# Editing a nanobody against a Planctomycetota polymerase nucleotidyl transferase domain-containing protein

Target sequence: MYSLAEKEKILHTQVRNVLLRCRDVVHSDYPTAEIILYGSQARGQAQPESDVDLLVLLDEEVPVETKRHIHDLLYDIALAEDVVISSIIKSNRKWNLPISKATPLYEIIQEEGIKVT

Starting nanobody, numbered sequentially along the chain: QVQLVESGGGLVQAGDSLRLSCAASGRTPIIGKVAWFRQAPGKEREFVAAISWGGLLTYYADSVRGRFTISKDNAKNTVNLRMNSLKSEDTAIYYCAARGRGRGGYYSDEDKVAYWGQGTQVTVSS

All structures and outcomes here are computed predictions, not laboratory measurements.

## Step 1

What does Gly32Thr/Thr58Arg/Gly105Thr do to the starting nanobody, the first parent?

Result: Predicted binding is greatly reduced, with no reliable placement on the target. The parent's Thr58 hydrogen-bonds to target Gln14, which a long arginine may fail to do, though either glycine edit could also matter.

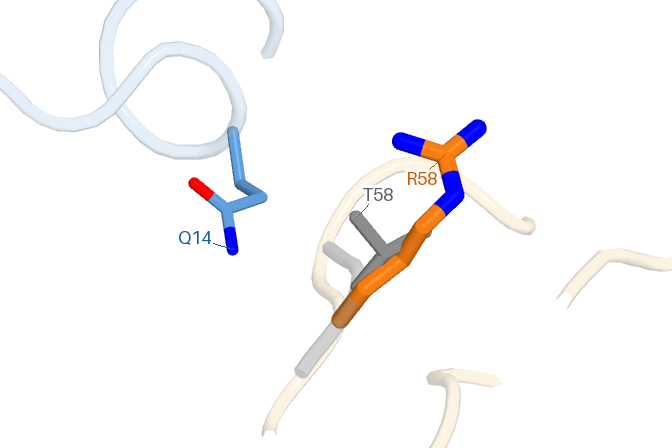
Thr58Arg beside target Gln14, with the old side chain gray, the new one orange and the target blue. The close-ups each come from a single predicted structure, whose polar contacts are dashed; only those that persist from model to model count as bonds in the text.

## Step 2

How does Arg101Ala/Gly102Leu/Tyr106Ser, in CDR3, compare with the parent?

Result: Predicted binding is improved, and this design becomes the parent. Leu102 keeps glycine's backbone hydrogen bond to target Asp82 and adds packing against Tyr75, Ala78, Leu79, Asp82, Val83 and Val84. Binder Ala101 settles against target Leu79, while position 106 stays peripheral. Covering this largely nonpolar patch plausibly helps, although no edit is tested alone.

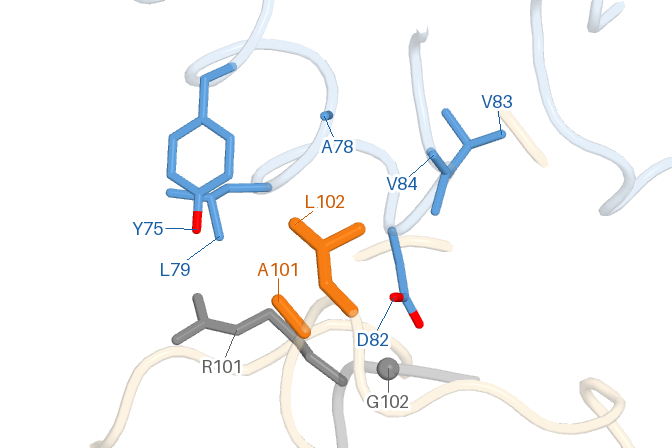
Gly102Leu and Arg101Ala with target Tyr75, Leu79 and Asp82.

## Step 3

What follows from Lys33Gln/Leu56Met/Leu102Phe?

Result: The variant is predicted to bind far more weakly, and its position is uncertain. Neutral glutamine cannot keep the salt bridge from CDR1's Lys33 to target Asp82, and reshaping two packed leucines may add to the cost.

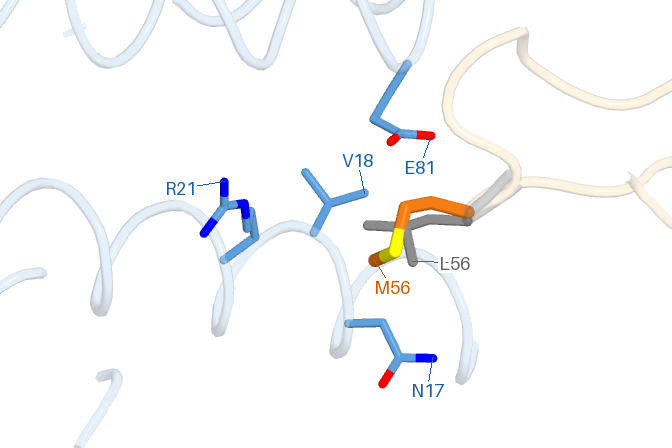
Leu56Met on the parent's pose, near target Val18 and Glu81.

## Step 4

How does Ser52Arg/Tyr59Leu/Ser106Asn fare?

Result: Predicted binding falls sharply, leaving no dependable complex. In the parent's CDR2, Ser52 hydrogen-bonds to target Glu81 and Tyr59 rests on target Pro48. Arginine complements the glutamate's charge but may be too large for serine's place.

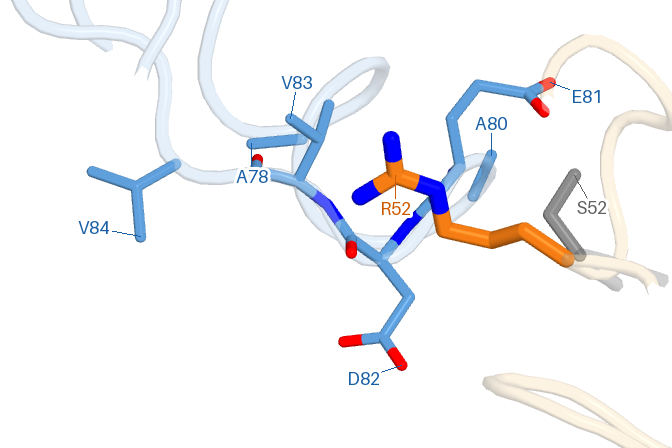
Ser52Arg on the parent's pose, near target Glu81 and Asp82.

## Step 5

What is the effect of Gly55Ser/Arg99Trp/Leu102Lys?

Result: Much weaker binding is predicted, without a clear arrangement. Binder Gly55 and Arg99 only graze the target, whereas Leu102 covers its nonpolar patch, where a charged lysine would probably be costly to bury.

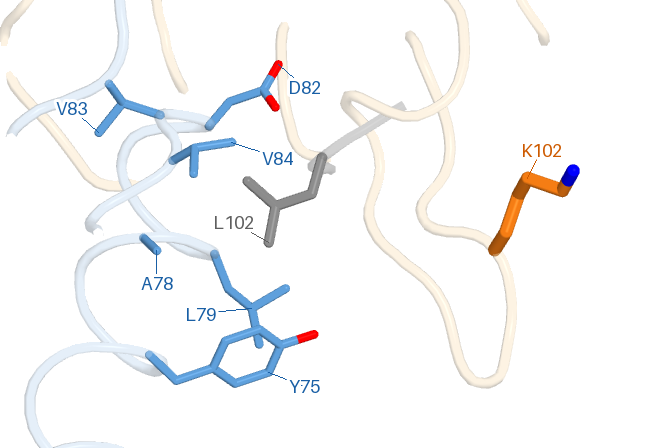
Leu102Lys on the parent's pose, near target Tyr75, Leu79 and Asp82.

## Step 6

What happens with Ile30Leu/Ser52Trp/Arg99Lys?

Result: Predicted binding is strongly reduced, and the docking is unreliable. The edits at binder positions 30 and 99 are conservative and involve little contact. Suspicion therefore falls on tryptophan, which replaces the small hydroxyl facing target Glu81 with a bulky ring system.

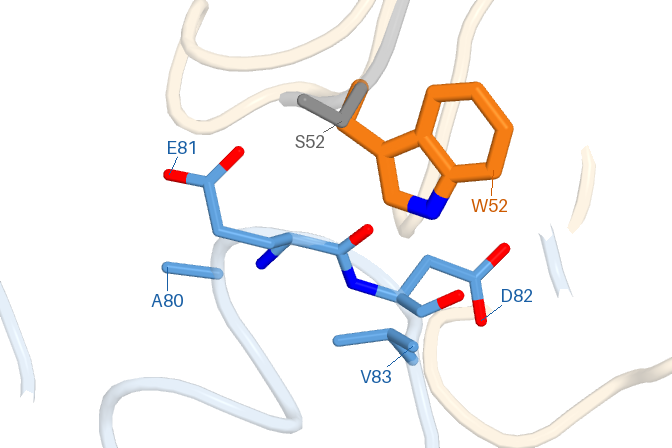
Ser52Trp on the parent's pose, near target Ala80 and Glu81.

## Step 7

How does the parent respond to Gly54Asp/Leu57Arg/Tyr107Arg?

Result: Predicted binding drops steeply, with no settled orientation. Binder Gly54 bonds backbone to backbone with target Ala80, so aspartate could meet repulsion from neighbouring Glu81. Arg57 also puts charge where leucine lies against target Val18 and Val83, and Arg107 removes a ring resting on target Glu49.

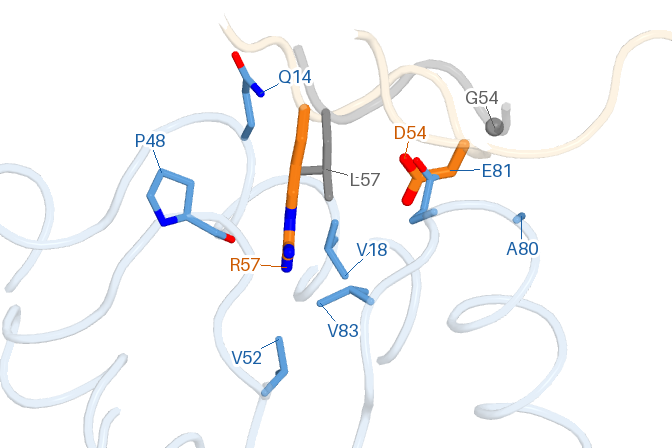
Leu57Arg and Gly54Asp on the parent's pose, near target Val18, Ala80 and Glu81.

## Step 8

What does Gly32His/Leu56Ser/Arg103His do?

Result: This design is predicted to bind much more weakly and cannot be placed reliably. Serine is probably too small and polar to reproduce Leu56's packing against target Val18 and Glu81. The other two positions make only glancing contact in the parent.

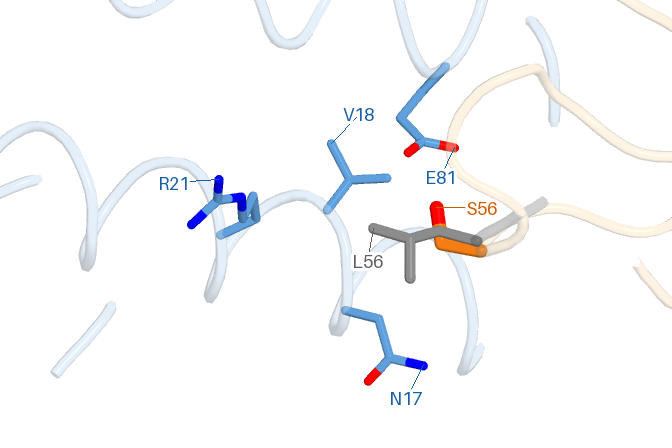
Leu56Ser on the parent's pose, near target Val18 and Glu81.

## Step 9

How do the aromatic edits Leu56Tyr/Leu57Phe/Tyr59Trp fare?

Result: Predicted binding is greatly reduced, and no convincing complex emerges. These CDR2 positions already fit against a target surface including Gln14, Val18, Pro48 and Glu81, so enlarging all three may overcrowd it.

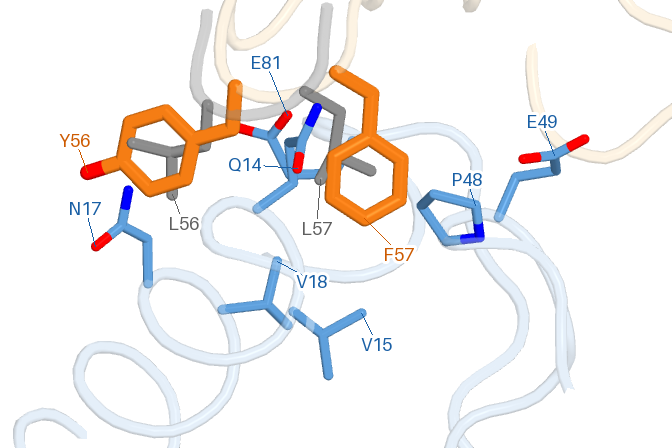
Leu57Phe and Leu56Tyr with target Gln14, Val18 and Glu81.

## Step 10

What comes of Gly32His/Gly54His/Leu56Phe?

Result: Far weaker binding is predicted, with the geometry unresolved. Added rings could disturb the backbone hydrogen bonds from binder Gly54 and Leu56 to target Ala80 and Glu81, which require a close approach.

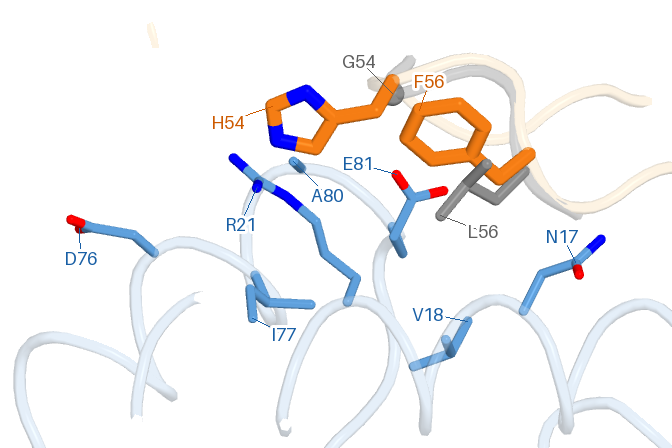
Leu56Phe and Gly54His on the parent's pose, near target Ala80 and Glu81.

## Step 11

How does Lys33Arg/Gly55Asp/Leu56His compare?

Result: Predicted binding is much reduced, with no trustworthy placement. Arginine keeps the positive charge facing target Asp82 but changes its shape. Meanwhile, Asp55 brings a like charge near target Glu81, and His56 replaces a packed leucine. Any of these could contribute.

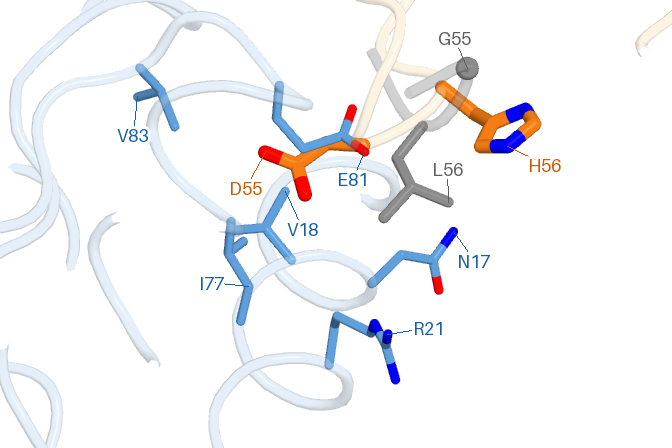
Leu56His and Gly55Asp on the parent's pose, near target Arg21 and Glu81.

## Step 12

What follows from Gly100Arg/Lys112Tyr/Ala114Asp in CDR3?

Result: The variant is predicted to bind far more tightly and becomes the parent. Direct contacts do not explain this: position 100 still only brushes target Asp82, and the other two make no steady contact. An effect on loop shape is possible.

Elsewhere, binder Ser106 gains a hydrogen bond to target Glu49, Tyr59 gains packing against target Gln14, and Leu56 trades target Val18 for Arg21. Binder Thr58 loses its side-chain bond to Gln14, and Leu102 its packing against target Val83.

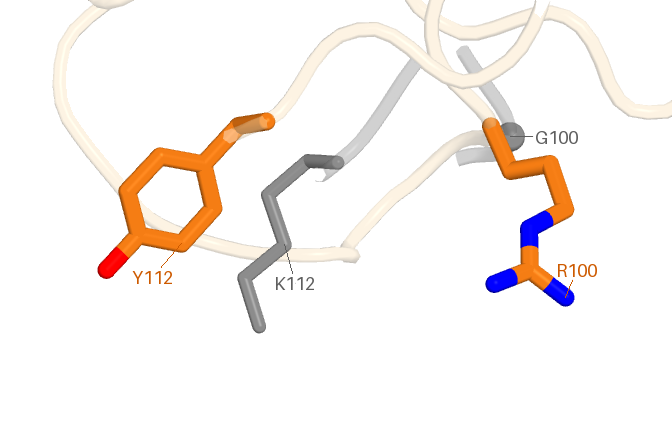
Gly100Arg and Lys112Tyr, with no target residue close enough to draw.

## Step 13

What is the effect of Gly54His/Leu102Thr/Arg103Lys?

Result: Predicted binding falls far below the parent's, and the fit becomes uncertain. Threonine is shorter and more polar than the leucine lying against target Tyr75 and Leu79, while His54 may hinder the approach to target Ala80.

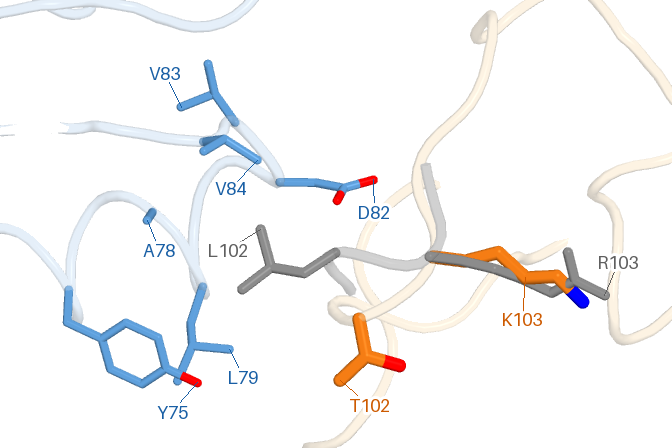
Leu102Thr and Arg103Lys on the parent's pose, near target Tyr75, Leu79 and Asp82.

## Step 14

What happens when Ala101Arg/Leu102Gly/Ser106Tyr restores three starting residues?

Result: Predicted binding is greatly reduced. Gly102 keeps the backbone bond to target Asp82 but loses the packing against Tyr75, Leu79 and Asp82, and Tyr106 loses serine's bond to target Glu49. Arg101's contact with target Leu79 and some regained CDR2 contacts apparently cannot compensate. This supports the step 2 edits as a group.

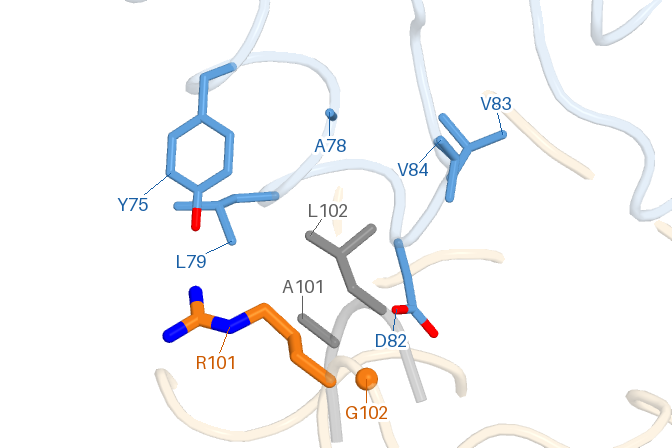
Leu102Gly and Ala101Arg with target Tyr75, Leu79 and Asp82.

## Step 15

How does Gly54Met/Leu56Asn/Arg103Asn fare?

Result: The design is predicted to bind much more weakly, with no well-defined interface. Polar asparagine may poorly replace Leu56 against target Asn17, Arg21 and Glu81, and methionine adds bulk where the two backbones meet.

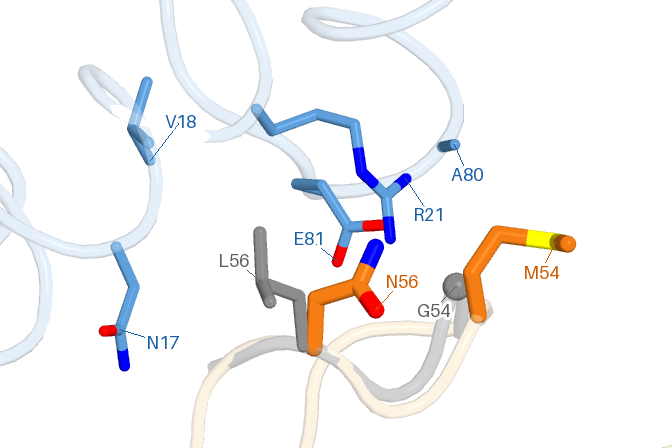
Leu56Asn and Gly54Met on the parent's pose, near target Arg21, Ala80 and Glu81.

## Step 16

What does Lys33Tyr/Leu56Val/Arg100Leu do?

Result: Predicted binding is sharply reduced, and the binder's location is unclear. Tyrosine cannot form the salt bridge to target Asp82, valine shortens a packing side chain, and one step 12 edit is replaced. Their effects cannot be separated.

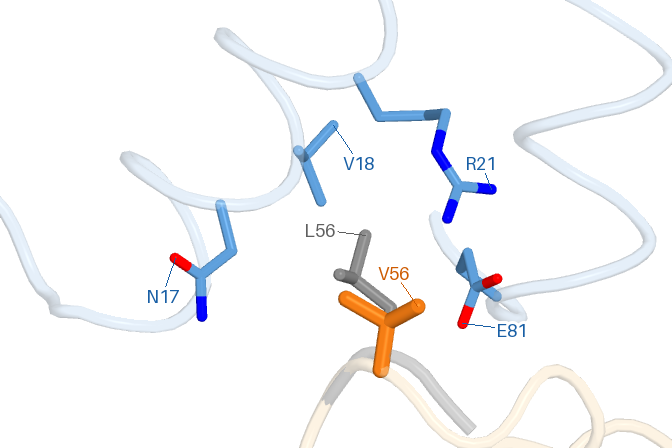
Leu56Val on the parent's pose, near target Asn17, Arg21 and Glu81.

## What this target wants

The best design comes from step 12. It carries Gly100Arg/Arg101Ala/Gly102Leu/Tyr106Ser/Lys112Tyr/Ala114Asp and is predicted to bind far more tightly than the start, through a confidently modelled interface.

Final sequence: QVQLVESGGGLVQAGDSLRLSCAASGRTPIIGKVAWFRQAPGKEREFVAAISWGGLLTYYADSVRGRFTISKDNAKNTVNLRMNSLKSEDTAIYYCAARRALRGGSYSDEDYVDYWGQGTQVTVSS

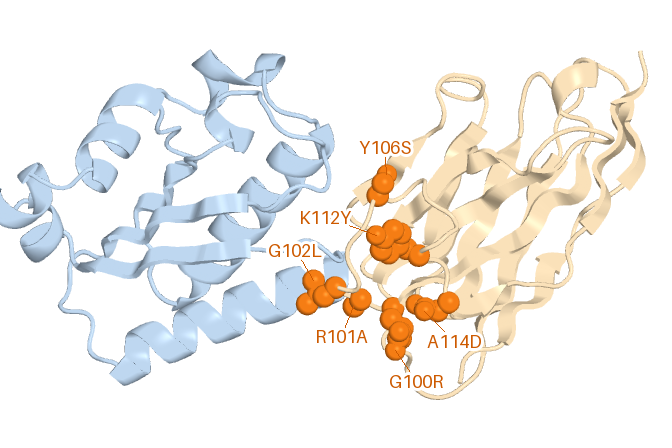
The final complex, with the target pale blue, the binder pale orange and the changed side chains as orange spheres.

The predictions favor polar partners for the target's acidic residues: binder Lys33 for a salt bridge with Asp82, and small hydroxyls at Ser52 and Ser106 for Glu81 and Glu49. They also favor medium-sized nonpolar side chains, with Leu102 against target Tyr75 and Leu79, Leu56 against target Asn17 and Arg21, and Leu57 against target Gln14 and Val18.

Binder Gly54 and Thr58 supply backbone bonds to target Ala80 and Gln14, while Tyr59 and Tyr107 rest on target Pro48 and Glu49. Binder Arg100, Tyr112 and Asp114 are favored together despite little direct contact.

The predictions disfavor bulk at binder positions 52 and 54, replacing Lys33, and exchanging the three leucines, even for other nonpolar residues. Because every step combines three edits, these preferences at single positions remain inferences.